Fitting a nanobody to a helix-turn-helix regulator

How does a binder grip a surface where greasy side chains lie among charges and exposed backbone? It has to cover the nonpolar parts without stranding polar groups away from water. That is the problem posed by this site on a helix-turn-helix transcriptional regulator from Bacteroidota.

Target: MSAQLGNLEETILLLILILKDDDAYGVSIADAYLEKMNKTISIPAVHTVLKRLEDKGLVKSVLGDASPVRGGKRKRIYTVSKLGLSALNESKESRMMLWNMVPATSILK

Starting nanobody: QVQLVESGGGLVQAEGSLRLSCLVSGDASDALYTGWYRQAPGKQREFVARIIGDILTNYADSVRGRFTISKDNSKKTLYLQMGSLQPEDTAVYYCRLIADEIYWGQGTQVTVSS

Folding the sequences together gives this model.
Amino acid sequence: MSAQLGNLEETILLLILILKDDDAYGVSIADAYLEKMNKTISIPAVHTVLKRLEDKGLVKSVLGDASPVRGGKRKRIYTVSKLGLSALNESKESRMMLWNMVPATSILK
Amino acid sequence: QVQLVESGGGLVQAEGSLRLSCLVSGDASDALYTGWYRQAPGKQREFVARIIGDILTNYADSVRGRFTISKDNSKKTLYLQMGSLQPEDTAVYYCRLIADEIYWGQGTQVTVSS
């Protein structure tokens, strides 16, 4: 399979799955990136990756419910598609296969 | 064009159990994200549990360990098994499905008495 994920694409897909509810949008993804990766990413950069993922069919987006805190503005929320879940699983399995081939004495010290 | 109908609510004593069902009708074959939300009197609707596809589950901290979400694709039904119920779990419970739009059911009342 040639579902090739860049590192940032894979990270963003995982962060969408890590967010507890349906609040995967530009700001929340950027906040999760900082919290989990201990690095910053700009909101425009998040949207660039989300656009690429959406063009590949790996995520979908819909307008969320109106937020009473945000004056009724709706956020565009992102979800991982079935193809996106498959791409993540393939990436995980491929990496696990290579790790299993690494001799245990090579990485303990 | 998707409709969601909740059932299984009712009155139950503290520490009791209930199982909620959400029947999905219409064209929802590509929907991966399904879940449960609840709204107590005077509060905003809050997240309870979500299942993505058939296996990836998330729970609100307040229900983790007590509630279990599952689904039966052959019956087009989403379930919420609620155990160790407490009075603070009293709310209207809604199912939610994300497909081409966000769809909500009309809700089912759960009342937990002490």

Numbering is sequential along each chain, not an antibody scheme. The site takes in the target's helical Leu17, Lys82 and Leu85, a charged loop from Leu19 to Asp23, and strands carrying Lys60, Val62, Thr79 and Val80. All structures and binding effects here come from computation, not experiment. Mutations are always in the nanobody, and each mutant is compared with the parent sequence, the best design so far.

1. What does Y33L do in CDR1? Prediction: affinity is lower. Tyr33 lies against target Thr79 and Val80 and hydrogen-bonds to the Val80 backbone. Leucine cannot make that bond and only grazes Thr79, so the loss of reach and polarity probably explains the drop.

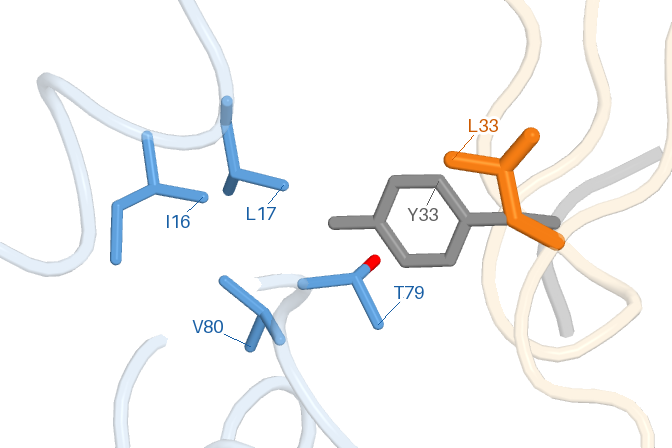
Y33L near target Leu17, Thr79 and Val80, with the old side chain gray, the new one orange and target residues blue. Here and below, any dashes link polar atoms that lie close in one sampled model; the text counts only contacts that most of the models share.

2. How does I52A fare in CDR2? Prediction: it is strongly deleterious. Ile52 only brushes target Leu17 and Leu85, yet the alanine mutant has no reliable docked structure. Such light contacts hardly explain this, though isoleucine's bulk may support the loop.

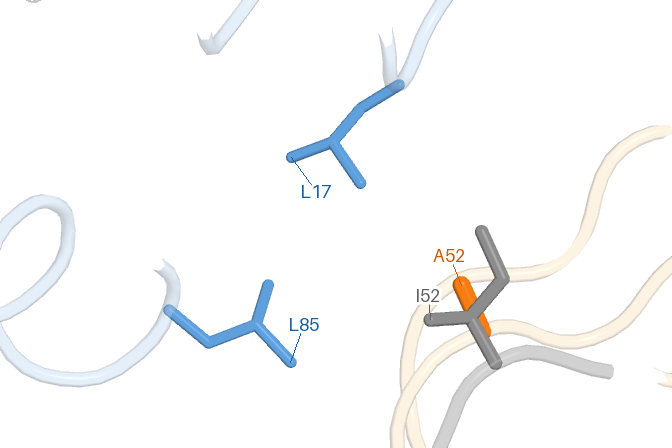
I52A beside target Leu17 and Leu85.

3. What follows from R50Y, also in CDR2? Prediction: affinity decreases. Arg50 hydrogen-bonds to the backbone of target Leu19, while tyrosine bonds to the backbone of both Leu17 and Leu19. The contacts do not account for the loss, though a rigid ring may fit awkwardly here.

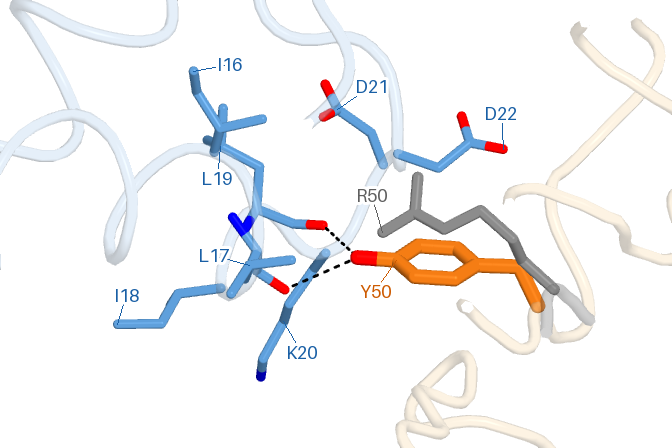
R50Y beside the target stretch from Ile16 to Asp22.

4. What about Y33F/I102K, spanning CDR1 and CDR3? Prediction: affinity is much lower. No dependable complex emerges. Phenylalanine lacks the hydroxyl of Tyr33, and lysine puts a charge where Ile102 rests on target Val62 and Gly64. Either could be costly.

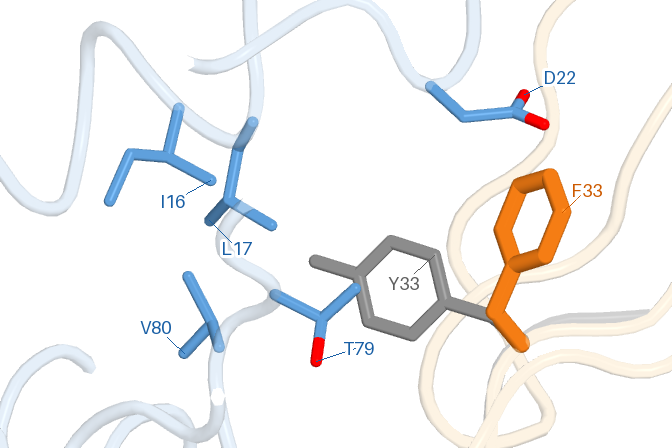
Y33F, laid onto the earlier design's pose, near target Leu17, Thr79 and Val80.

5. How does Y59R/I98N behave? Prediction: the pair is strongly deleterious. The model cannot place this mutant with confidence. In CDR3, asparagine removes the nonpolar cover that Ile98 gives target Val62 and Thr79, while in CDR2, arginine brings positive charge near target Lys20. Their effects cannot be separated.

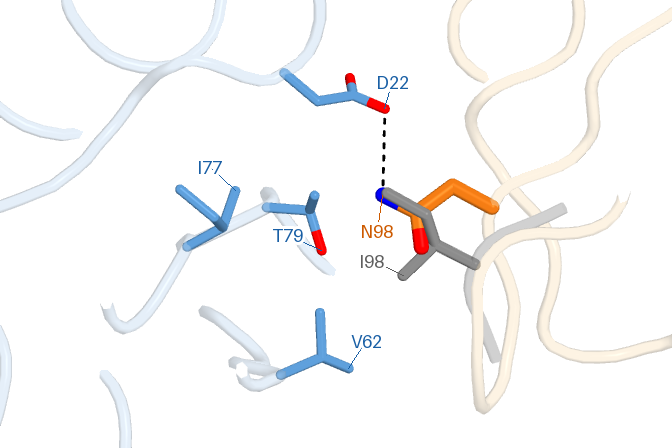
I98N among target Asp22, Val62, Ile77 and Thr79.

6. What happens with Y33L/R50K? Prediction: affinity falls steeply. Again the docking is uncertain. Y33L alone costs less, which suggests that lysine adds to the damage, perhaps because it keeps arginine's charge without its broad hydrogen-bonding head beside the target's Leu19 backbone.

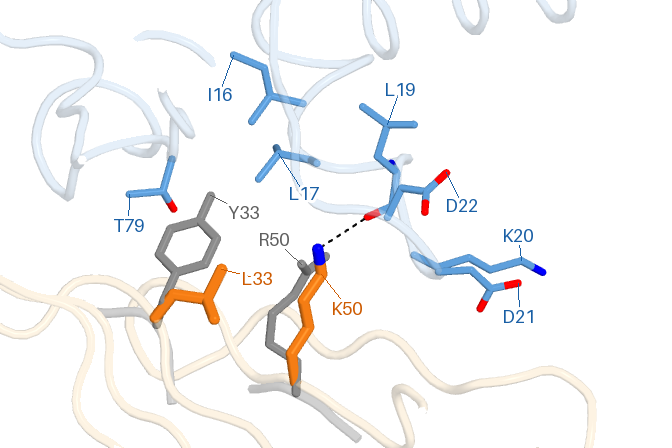
R50K and Y33L near target Leu17, Leu19, Lys20 and Thr79.

7. What is the effect of D30E/D100N, in CDR1 and CDR3? Prediction: it is neutral. Glutamate keeps the salt bridge from Asp30 to target Lys60, and Asn100 skims target Val62 just as aspartate does.

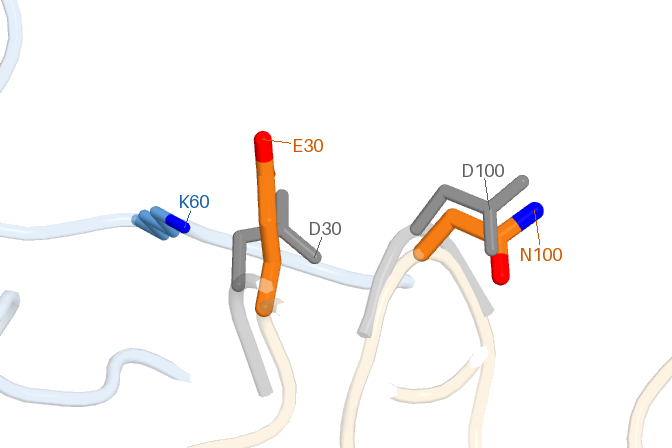
D30E and D100N, with target Lys60.

8. Where does A99S, in CDR3, leave the design? Prediction: affinity is essentially unchanged. Alanine and serine both sit at the fringe of target Val62, and the added hydroxyl finds no partner on the target.

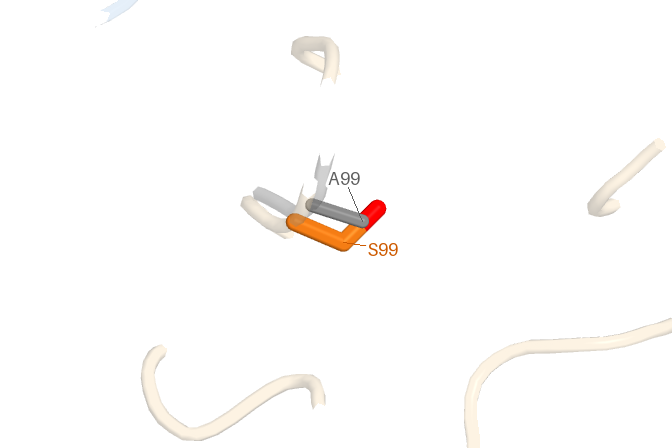
A99S, with no target residue close enough to draw.

9. What does Y59F do in CDR2? Prediction: affinity stays about level. Tyr59 has only a glancing contact with target Lys20, and phenylalanine has no lasting one, so the hydroxyl appears dispensable.

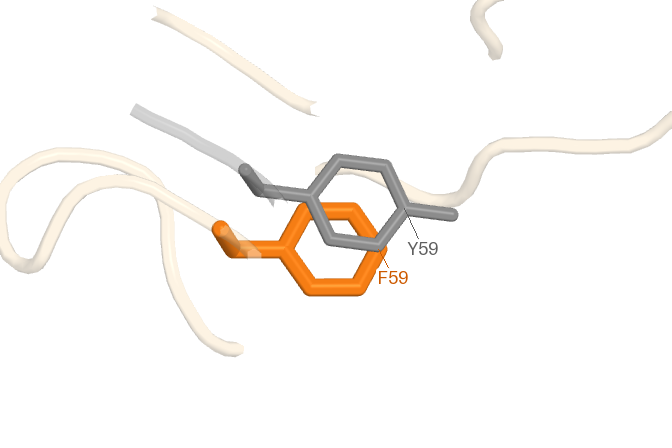
Y59F, with no target residue near enough to show.

10. And R50L? Prediction: this mutation is neutral. Leucine gives up the hydrogen bond to the target's Leu19 backbone and makes no stable contact instead. In this parent sequence, that bond may barely repay the cost of pulling a charged group out of water.

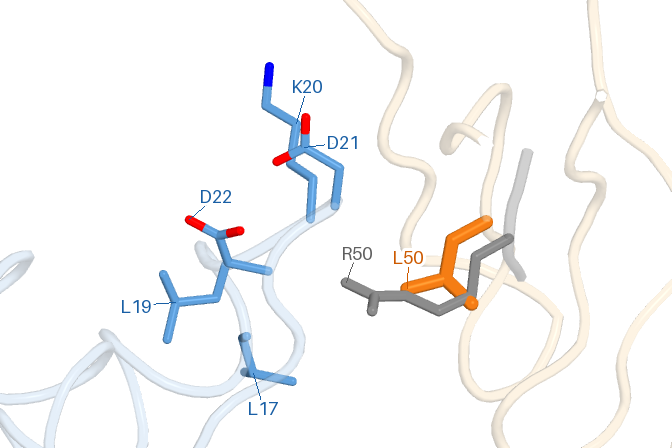
R50L near target Leu17, Leu19 and Lys20.

11. How does N58Q fare in CDR2? Prediction: affinity is higher. Asn58 only skirts target Leu17, Leu19 and Lys20. Glutamine, one methylene longer, hydrogen-bonds to the Leu17 backbone, and binder Arg50 now leans on Lys20. This seems to outweigh losing the binder's Asp61 salt bridge to Lys20 and its Tyr33 packing on Val80. N58Q joins the parent sequence.

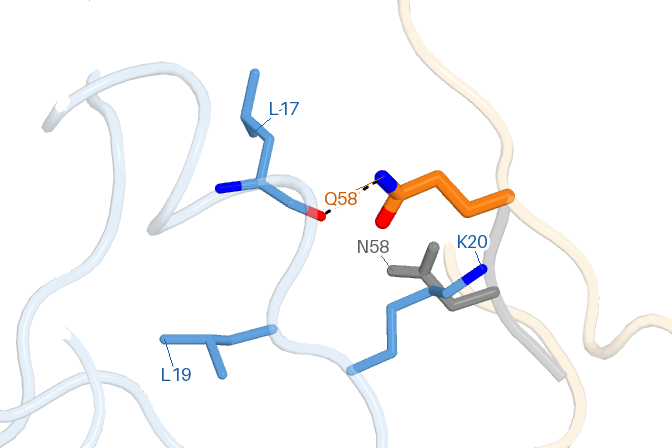
N58Q beside target Leu17, Leu19 and Lys20.

12. What comes of L32I/R50L? Prediction: affinity decreases. In CDR1, isoleucine keeps leucine's contacts with target Ser81 and Lys82. Leu50 forfeits arginine's hold on target Lys20 and the Leu17 and Leu19 backbone. R50L was neutral earlier, so either arginine matters more alongside Gln58 or isoleucine's branching fits poorly.

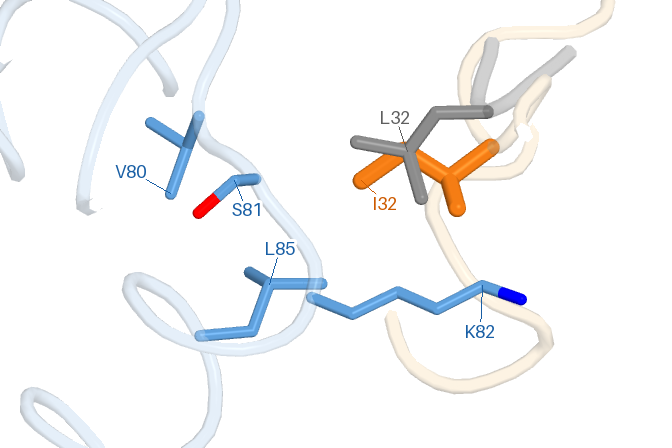
L32I beside target Val80, Ser81, Lys82 and Leu85.

13. What does G53R do in CDR2? Prediction: it is strongly deleterious. Gly53 lies just within reach of target Lys82, and arginine makes only faint contact with Lys82 and Leu85. Charge repulsion could be responsible, or the loop may need glycine's backbone freedom.

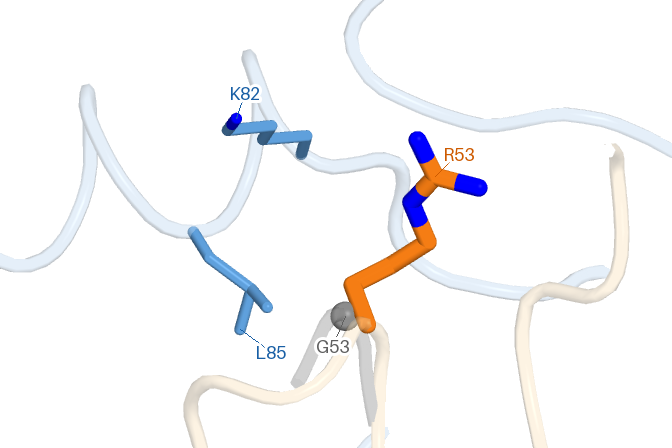
G53R near target Lys82 and Leu85.

14. How about R50T/A99I? Prediction: affinity is far lower. Threonine loses arginine's backbone bonds and its contact with target Lys20, while Ile99 stays at the margin of target Val62. Position 50 shows the larger change in contacts, but either beta-branched residue could contribute.

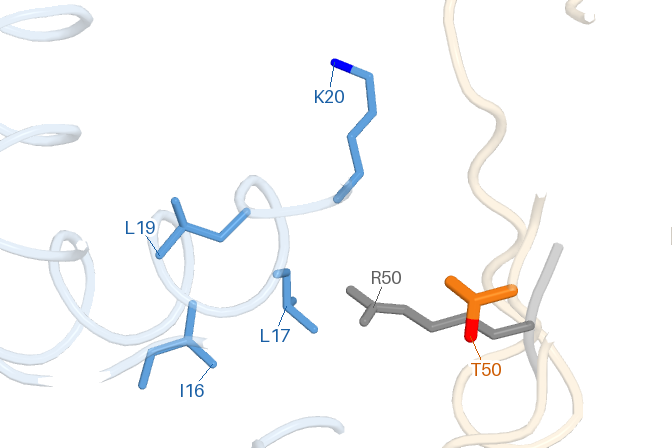
R50T near target Ile16, Leu17, Leu19 and Lys20.

15. What results from D100I in CDR3? Prediction: affinity hardly moves. Isoleucine gets no more purchase on target Val62 than aspartate does. With asparagine also tolerated, this position probably faces mostly solvent.

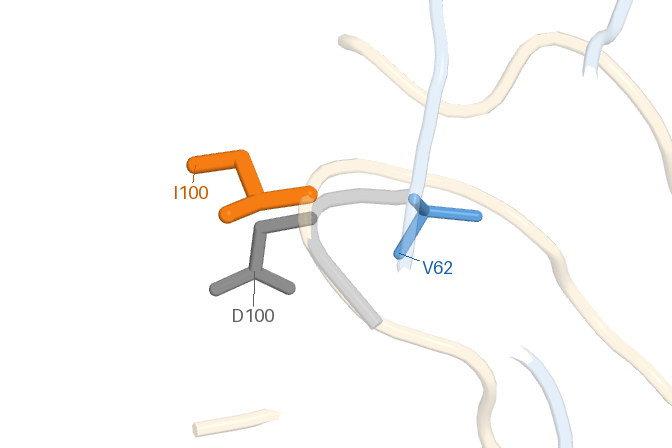
D100I near target Val62.

16. What does I52G/I102M bring? Prediction: affinity decreases sharply. Methionine preserves the packing of Ile102 on target Val62, Gly64 and Ile77. Glycine loses the light touch of Ile52 on target Leu17 and Val80, and binder Arg50 loses its backbone bonds. Given the I52A result, trimming position 52 is the likelier cause.

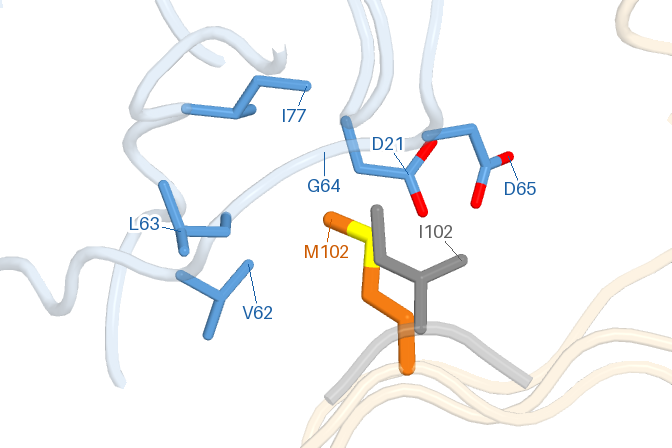
I102M among target Val62, Gly64, Asp65 and Ile77.

17. What happens with Y33Q/E101R, in CDR1 and CDR3? Prediction: affinity increases. Glutamine replaces tyrosine's bond to the target's Val80 backbone with one to Thr79. Binder Leu32 settles onto Thr79, and Ile55 and Leu56 onto target Leu85, although Arg50 loses its backbone bonds and Ile98 leaves Thr79. Arg101, like glutamate, only grazes target Val62, but its reversed charge might suit the target's nearby aspartates. Neither mutation can be credited alone, and both enter the parent sequence.

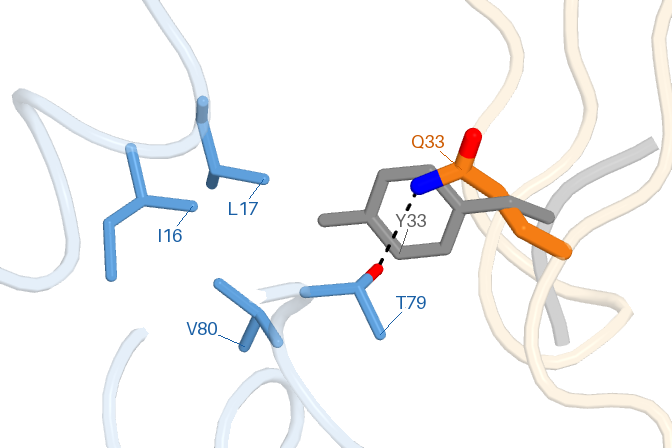
Y33Q near target Ile16, Leu17, Thr79 and Val80.

18. How does Q33T/L56Y fare? Prediction: the combination is strongly deleterious. Threonine still hydrogen-bonds to target Thr79, and in CDR2 tyrosine still covers target Leu17 and Leu85, but binder Ile55 loses Leu85. The larger ring may crowd its neighbor, or the shorter threonine may shift the fit.

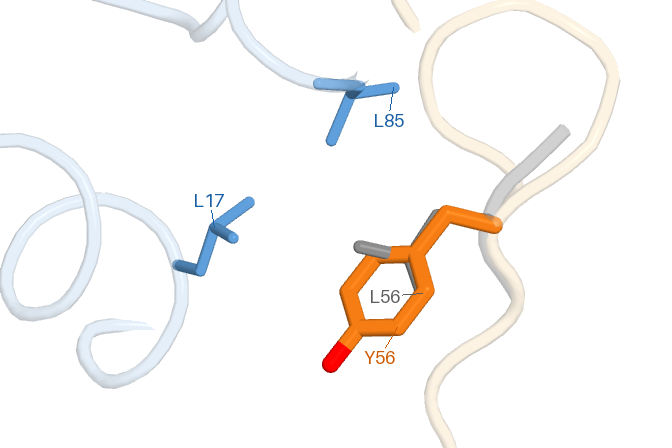
L56Y against target Leu17 and Leu85.

19. What does A99L do in CDR3? Prediction: it is neutral. Leucine remains at the edge of target Val62. Binder Gln33 gains packing on target Thr79 while Ile102 slips off Val62, with no evident net benefit.

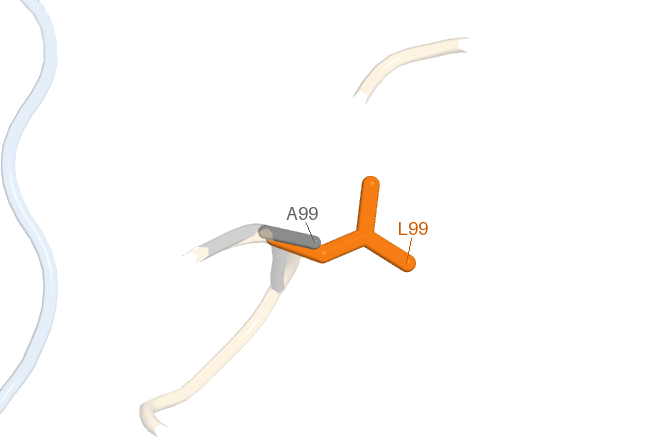
A99L, with no target residue within drawing range.

The best design is mutant 17, carrying Y33Q/N58Q/E101R. Its predicted affinity is much higher than that of the starting nanobody, and its interface is modelled with confidence.

Final nanobody: QVQLVESGGGLVQAEGSLRLSCLVSGDASDALQTGWYRQAPGKQREFVARIIGDILTQYADSVRGRFTISKDNSKKTLYLQMGSLQPEDTAVYYCRLIADRIYWGQGTQVTVSS

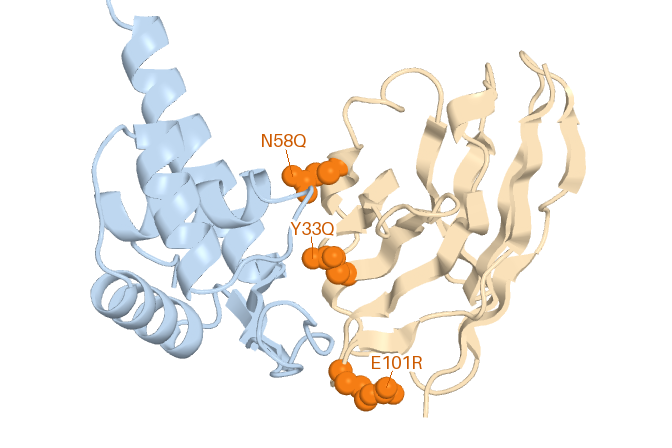
The final complex, with the target pale blue, the binder pale orange and the mutated side chains as orange spheres.

What does this target want? The predictions favor nonpolar cover for its leucines and valine. Binder Ile52, Ile55 and Leu56 gather on target Leu85, with Leu56 also on Leu17. Binder Ile98 and Ile102 cover target Val62, and Leu32 rests on Lys60 and Thr79.

Between these patches, the predictions favor neutral polar side chains with enough reach: Gln58 for the target's Leu17 backbone and, with the caveat that it arrives alongside Arg101, Gln33 for Thr79. Target Lys20 is held by binder Phe47, Arg50, Gln58, the Tyr59 backbone and a restored salt bridge from Asp61. Binder Arg96 pairs with target Asp23, and Trp104 hydrogen-bonds to Asp65.

The changes to avoid are shrinking Ile52, putting arginine at 53, and placing leucine at 33 or tyrosine at 50. No replacement improves on Arg50. Polar residues at 98 or 102 and tyrosine at 56 are suspect, though seen only in double mutants. Positions 99 and 100 accept varied side chains but offer no predicted gain.